Editing a nanobody against a bacterial PqqD family protein

An arginine supplied the only positive charge at the binding site of this target, a bacterial PqqD family protein. It shared a set of β-strands with a glutamate and several aromatic and aliphatic side chains, bordered by loops rich in aspartate. The binder was a nanobody, a single antibody domain whose variable loops are called CDR1, CDR2 and CDR3. All structures and binding outcomes described here were computed rather than measured.

Target sequence: MDPTQRYKINKEIVYREEDDGAFLFDPDSGNLKYMNPTGKETFLILKEKRDVGQAISHIHGQYPDVDQEQARKDVEIFLEQLKENGFISPQDNG

Starting nanobody: DVQLQASGGGSVQAGGSLRLSCVASQNIFNNSLMGWYRQVPGSQRERVALITRKSIDLAGSVEGRFTISRDNAKNSIYLQMNNLKPEDSAVYYCRAATKPEYWGQGTQVTVSS

In silico complex, binder last:
């Protein structure tokens, strides 16, 4: 995944914080994704229009015992799942 | 206002079962993510189960024991609670995560050991 790629949250997606994480809900498709605290944090970084590389660096800083390549793979898998389920789309770099 | 009506609570012994019901107005039901939360006095409300027309989410503490379902003809969701434990004792609230959101009045579940 391109580390300079940014993502936008698709229109109509509902984001709600919960006591143990957060969820994303698409009213049009009915898709629901529950996110643990790490997933929530990654999602919020992208919501602030930061790129994939910035999200990876932030997550790696939170979990220094996990090497950077493993942090990268974990973030990329999470983001691909969000994209495949219709919650996010690539944003053109402007 | 009572736009969500929760019922089905009661007292049972550990290992027993209960089924909670929540009836919503059609406008709320058709456009919402709905679910069940529970609360004991002095604690924050805890997510129990969520349901949409395509997806279900269960809290880990109830997975394998509780199921959530919906009946579109009755504008209702249900929480089937099996193998109940004393720690499941709480007031259970139905929620519709719309704008604005709606909460039911709550129904008490008491599980004695």
């Amino acid at each position: 995944m391109d580390p300079t790629q940014r993502y936008k949250i698709n229109k109509e997606i509902v984001y709600r914080e919960e006591d143990d994480g957060a969820f994303l809900f698409d009213p049009d498709s009915g898709n629901l994704k529950y996110m643990n605290p790490t997933g929530k944090e990654t999602f919020l970084i992208l919501k602030e229009k930061r790129d994939v590389g910035q999200a990876i660096s932030h997550i790696h800083g939170q979990y220094p015992d996990v090497d950077q390549e493993q942090a990268r793979k974990d973030v990329e898998i999470f983001l691909e799942q969000l994209k495949e389920n219709g919650f996010i789309s690539p944003q053109d770099n402007g | 206002d009572v736009q969500l009506q929760a019922s089905g609570g009661g007292s049972v012994q550990a290992g027993g079962s209960l089924r909670l019901s929540c009836v919503a107005s059609q406008n709320i039901f058709n456009n919402s993510l709905m679910g069940w939360y529970r609360q004991v006095p002095g604690s924050q409300r805890e997510r129990v189960a969520l349901i949409t027309r395509k997806s279900i989410d269960l809290a880990g503490s109830v997975e394998g024991r509780f199921t959530i379902s919906r009946d579109n003809a009755k504008n209702s969701i249900y929480l089937q609670m099996n193998n109940l434990k004393p720690e499941d004792s709480a007031v259970y609230y139905c929620r519709a995560a719309t704008k604005p959101e709606y909460w039911g009045q709550g129904t008490q579940v008491t599980v004695s050991s």

Residues are numbered sequentially along each chain, without an antibody numbering scheme. In the starting model, the nanobody's loops covered the target's F23, F25 and L32, while its framework reached the target's E18, D20 and Y34. Each round edited the best design so far, called the baseline, and was compared with it.

Round 1. The edit A97→V replaced a CDR3 alanine that rested against the target's F23. With this edit, the binder was predicted to hold the target far more tightly. The valine made light contact with the target's V14, R16, F23 and F25, and binder E46 came near the like-charged target D19. A small branched side chain probably filled the space among the strand residues better than a methyl group could. This design became the baseline.

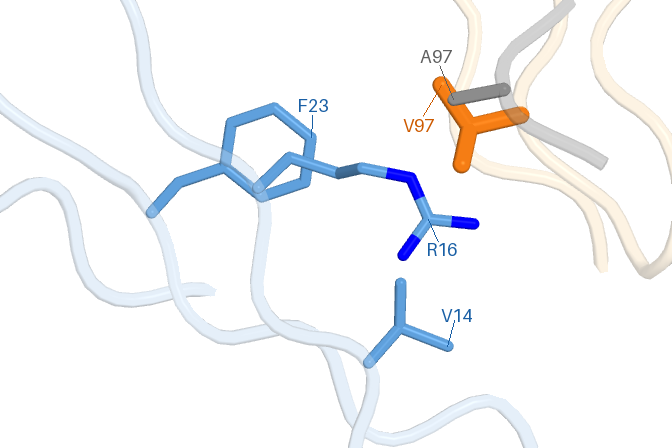
Close-up of A97→V with target V14, R16 and F23, showing the old side chain in gray, the new one in orange and target residues in blue. The close-ups each come from a single predicted structure, whose polar contacts are dashed; the description keeps to bonds found in a majority of the models.

Round 2. V97→W put a large aromatic ring in place of the valine that grazed the target's V14, R16, F23 and F25. From what the model said, the edit likely diminished binding greatly. Tryptophan lay against target F23 alone, and the salt bridge between binder R95 and target E18 disappeared. The ring was probably too bulky for the space, so valine stayed.

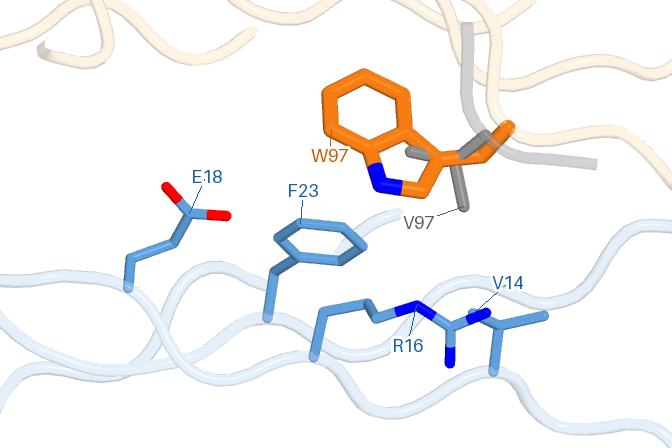
Close-up of V97→W with target V14, R16, E18 and F23.

Round 3. L50→Y changed a CDR2 leucine that sat against the target's F23 and L32. Carrying it, the nanobody was expected to be a much weaker binder than the baseline. Tyrosine kept those neighbors, reached target Y34 and hydrogen-bonded to target E18. Extra contacts were therefore no guarantee of improvement: a rigid, polar-tipped ring may have fitted this hydrophobic patch less comfortably than leucine. The edit was dropped.

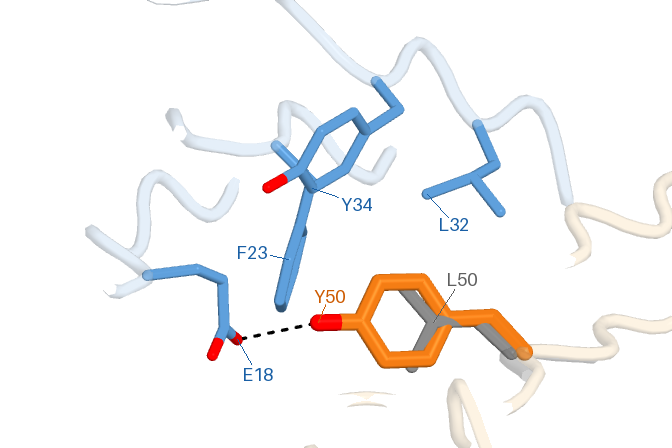
Close-up of L50→Y with target E18, F23, L32 and Y34.

Round 4. E101→Y removed a CDR3 glutamate that formed a salt bridge with the target's R16. Predicted binding went down sharply. Tyrosine lay along that arginine and hydrogen-bonded to it, but a neutral side chain apparently could not stand in for the opposite charge. Glutamate was retained.

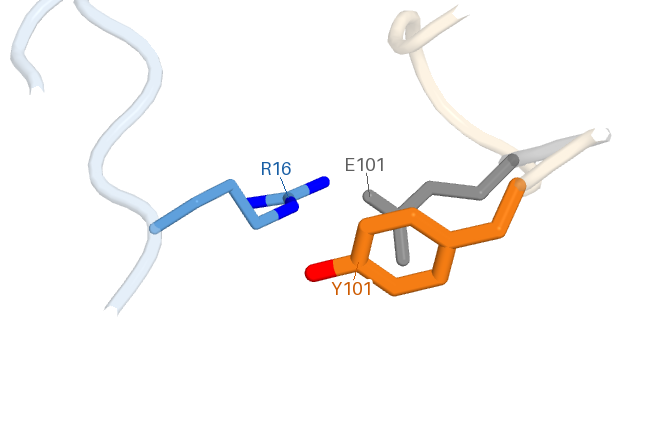
Close-up of E101→Y with target R16.

Round 5. S32→Y and R95→M were made together. The CDR1 serine had only brushed target F25, while the CDR3 arginine had paired with target E18 and lay close to the like-charged target R16. What the pair produced in the model was essentially unaltered binding. Tyrosine still just brushed F25, methionine found no lasting partner, and binder Y37 gained a hydrogen bond to target R16. Losing an attraction and a repulsion together may have evened out, although neither edit was tested alone. The baseline stood.

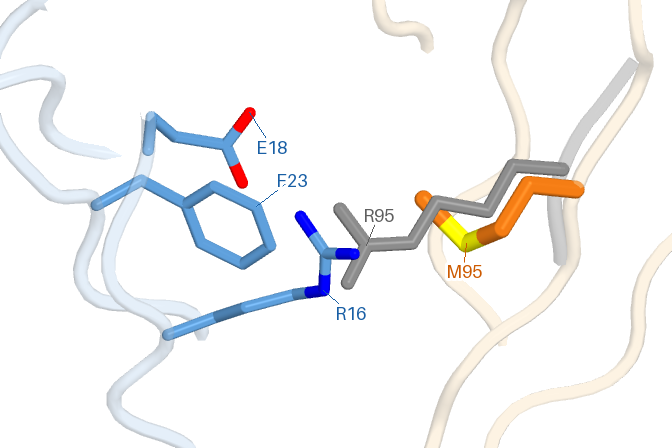
Close-up of R95→M with target R16, E18 and F23.

Round 6. T52→A and D57→M both altered CDR2. The threonine had nestled among the target's F25, G30 and L32, with a hydrogen bond to the G30 backbone, and the aspartate had rested against target Y34. After these edits, the binder was predicted to bind far more loosely. The model could not place it reliably on the target, leaving no new contacts to interpret. Either edit, or both, could have been responsible, and neither was kept.

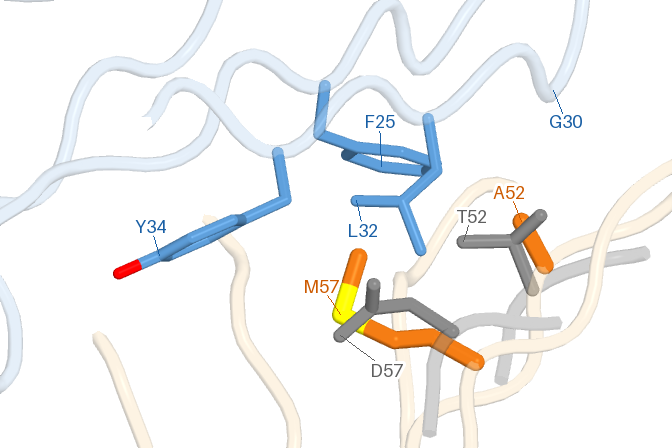
Close-up of T52→A and D57→M with target F25, G30, L32 and Y34.

Round 7. N31→W was combined with R95→E. The binder's CDR1 asparagine had skimmed target F25 and P27, and its arginine had bridged to target E18 beside target R16. This binder was predicted to hold the target more loosely. Tryptophan remained peripheral, while glutamate formed a salt bridge with R16. Binder K54 also shifted from target S29 to the target's own N31. The new negative charge may have sat poorly near target E18, but the loss could not be assigned to one edit. Both were discarded.

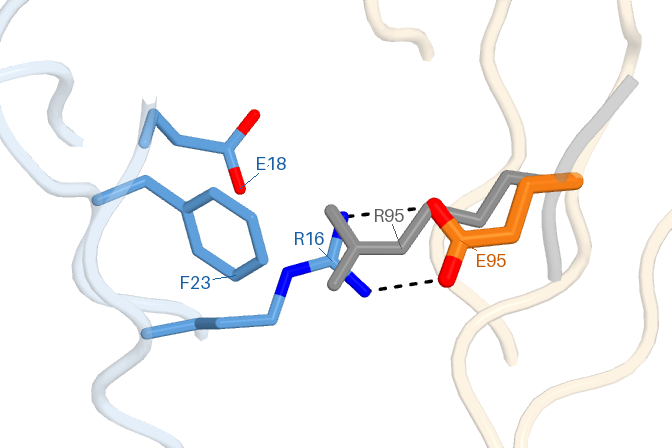
Close-up of R95→E with target R16, E18 and F23.

Round 8. E101→F again replaced the glutamate paired with the target's R16. According to the model, binding likely diminished greatly. Phenylalanine lay against the arginine with neither a salt bridge nor a hydrogen bond. Both aromatic replacements had now fared badly, suggesting that the negative charge mattered more than surface contact. The baseline was unchanged.

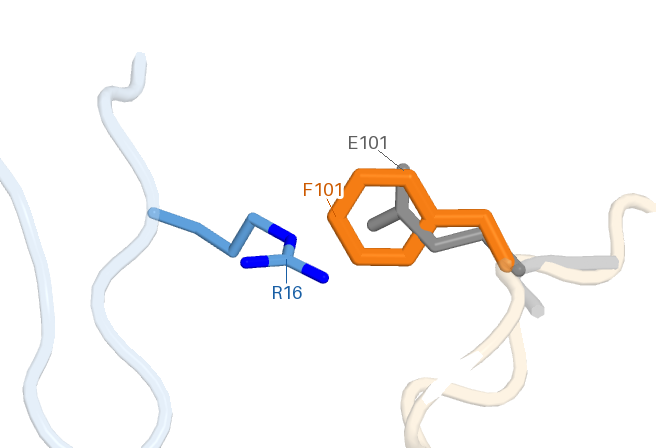
Close-up of E101→F with target R16.

Round 9. N31→Q lengthened the binder's asparagine at the fringe of target F25 and P27. Carrying it, the nanobody was predicted to be much the same binder as the baseline. Glutamine touched the same residues just as faintly, and binder T52 eased away from target G30. An extra methylene seemed to offer little at this edge, and the edit was not adopted.

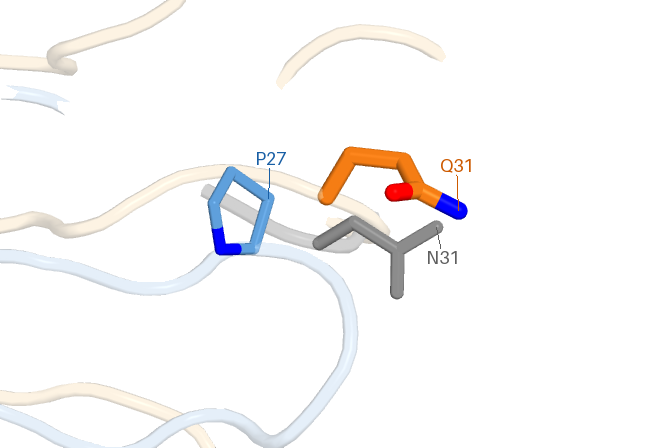
Close-up of N31→Q with target P27.

Round 10. D57→I exchanged the aspartate beside the target's Y34 for a branched hydrocarbon. Modelled binding fell steeply. Isoleucine leaned on target L32 instead, and binder R47 gave up its salt bridge to target D20 and its hydrogen bond to target Y34, pairing with target E18. The aspartate may have helped hold this framework arginine in position, so that its influence extended beyond its own contact. It was kept.

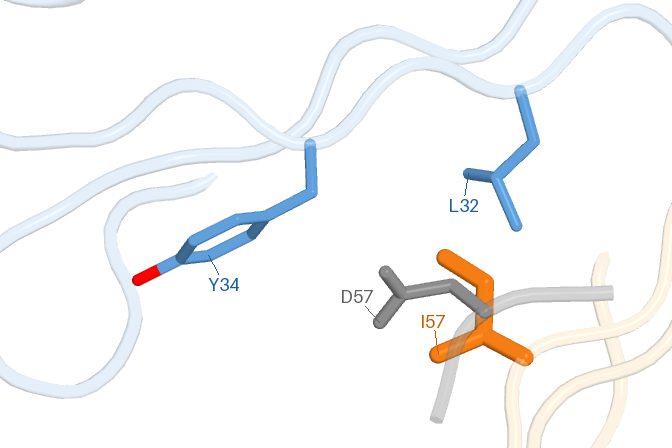
Close-up of D57→I with target L32 and Y34.

Round 11. L33→F and L50→Y enlarged two leucines. The first, in CDR1, had covered the target's F23, F25 and L32, and the second had met target F23 and L32. What they produced was far weaker predicted binding. No dependable arrangement of the complex emerged. Two rings may have crowded the hydrophobic center, but L50→Y had been damaging alone, so the effect of L33→F remained unknown. Both leucines stayed.

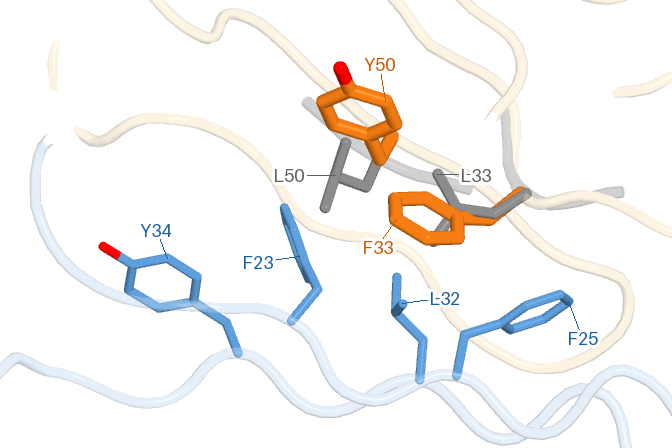
Close-up of L33→F and L50→Y with target F23, F25, L32 and Y34.

Round 12. S55→D and T98→R were introduced together. In the baseline, the CDR2 serine lay against target L32, and the CDR3 threonine made slight contact with target R16. After these edits, the binder was predicted to bind more tightly. Aspartate stayed against L32 and hydrogen-bonded to its backbone, arginine only grazed R16, and binder V97 settled onto target F23. A carboxylate accepts hydrogen bonds well and may have secured the strand edge, while arginine may have suited the target's overall acidity. Their contributions were not separated, and both entered the new baseline.

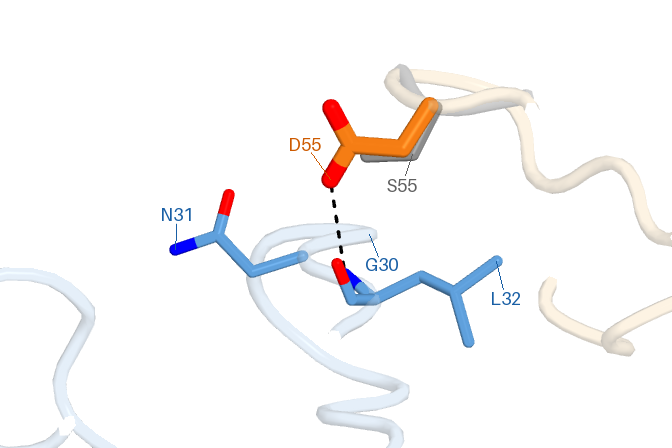
Close-up of S55→D with target G30, N31 and L32.

Round 13. N31→S shortened the binder's asparagine that skirted target F25 and P27. The resulting binder was predicted to hold the target about as well as the baseline did. Serine kept the same faint contacts. As with glutamine, the choice of polar side chain seemed to matter little here, and asparagine remained.

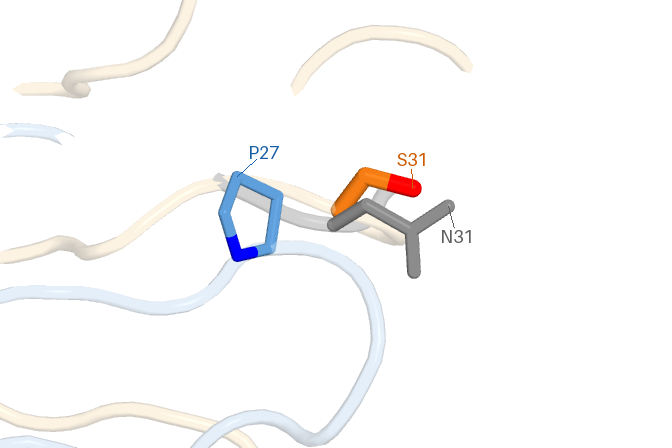
Close-up of N31→S with target P27.

Round 14. K54→R changed a CDR2 lysine lying against the target's G30. From what the model said, the edit likely had little effect on binding. Arginine made the same contact, presumably because either long, positive side chain could lie along this loop. Lysine was left in place.

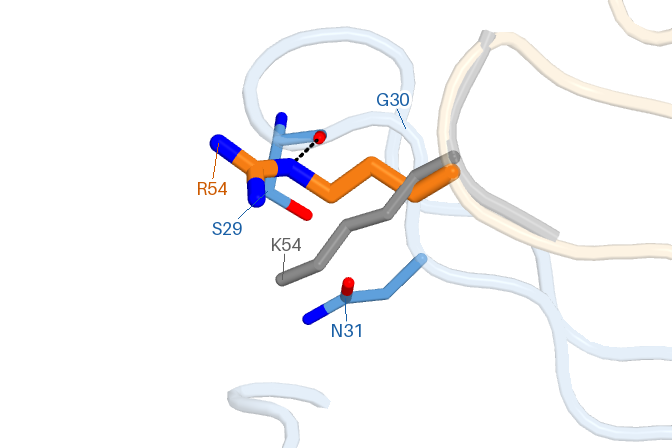
Close-up of K54→R with target S29, G30 and N31.

Round 15. R53→K replaced a CDR2 arginine that hydrogen-bonded to the backbone of target P27 and D28 and rested on target S29 and G30. Carrying it, the nanobody was expected to bind about as well as the baseline. Lysine lost the bond to P27 but preserved the other contacts, which apparently sufficed. The edit was not carried forward.

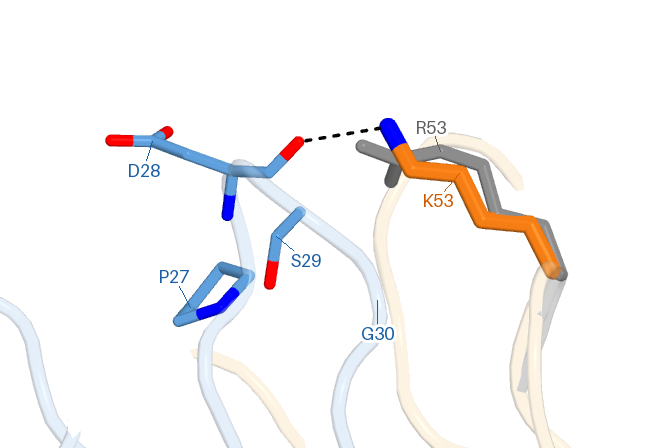
Close-up of R53→K with target P27, D28, S29 and G30.

Round 16. D57→G removed the side chain that rested against the target's Y34. Computed binding went down by a large margin. Glycine had no persistent target contact, and binder L50 and R53 lost touch with target L32 and G30, respectively. New CDR3 contacts with target V14 and R16 did not compensate. As with isoleucine, binder R47 lost its bond to target Y34 and paired with target E18, supporting the inference that aspartate organized this region. The edit was rejected.

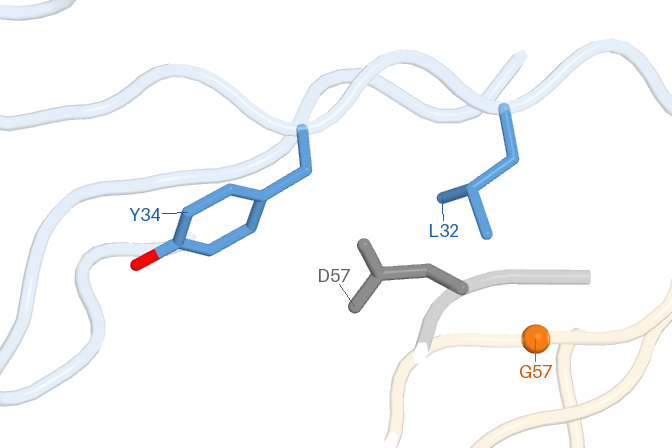
Close-up of D57→G with target L32 and Y34.

Round 17. T52→D placed a charge where threonine had fitted among the target's F25, G30 and L32 and bonded to the G30 backbone. What this produced was much weaker predicted binding. The model found no trustworthy placement for the binder. Aspartate, like the alanine in round 6, lacked threonine's combination of a hydroxyl donor and a branched shape, and burying its charge was probably costly too. Threonine stayed.

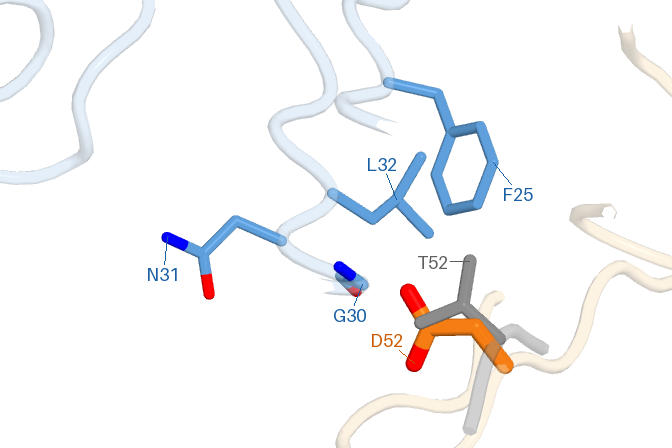
Close-up of T52→D with target F25, G30, N31 and L32.

Round 18. P100→R replaced a CDR3 proline that had no consistent contact with the target. After this edit, the binder was expected to bind more tightly. Arginine had no consistent contact either, so the interface did not explain the gain. A change in loop flexibility or a distant attraction to the acidic target was possible. This design became the baseline.

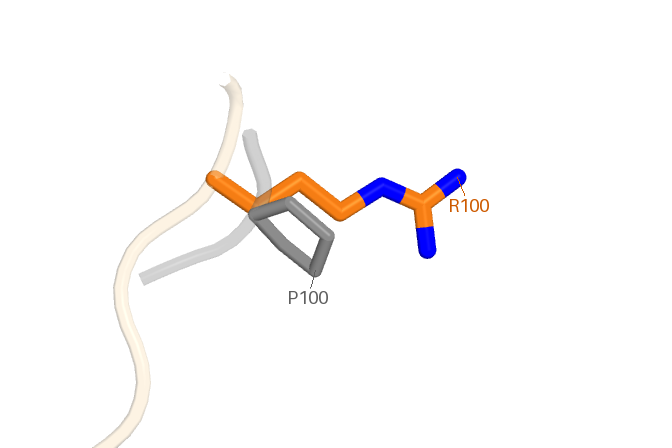
Close-up of P100→R, with no target residue near enough to be drawn.

The best design overall carried A97→V, S55→D, T98→R and P100→R. It was predicted to bind far better than the starting nanobody, with a confidently modelled interface in which binder V97 lay against target R16 and binder R98 against target P27.

Final nanobody: DVQLQASGGGSVQAGGSLRLSCVASQNIFNNSLMGWYRQVPGSQRERVALITRKDIDLAGSVEGRFTISRDNAKNSIYLQMNNLKPEDSAVYYCRAVRKREYWGQGTQVTVSS

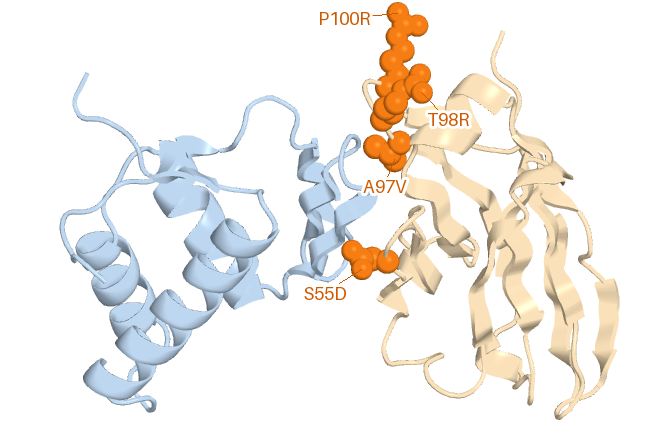
The whole final complex, with the target in pale blue, the binder in pale orange and side chains that differ from the start as orange spheres.

For this target, the predictions favored moderately sized side chains over the hydrophobic patch of F23, F25 and L32. Leucines at binder positions 33 and 50 covered it, and valine at 97 outperformed both alanine and tryptophan. Threonine at binder position 52 supplied both a close fit and a hydrogen bond to the backbone of target G30.

Around that center, the predictions favored polar partners: binder Y37 for target E18, binder R47 for target D20 and Y34, and aspartate at binder position 57 beside that tyrosine. Glutamate was preferred at binder position 101, although its salt bridge to target R16 was not evident in the final model. Either lysine or arginine served at binder positions 53 and 54, along the target loop from P27 to G30, and position 31 tolerated different polar residues. Aspartate at 55 with arginine at 98 was favored as a pair, and arginine at 100 was favored for reasons the contacts did not reveal. The changes to avoid, by these predictions, were large rings at binder positions 50, 97 and 101, a negative charge at 52, and loss of the aspartate at 57.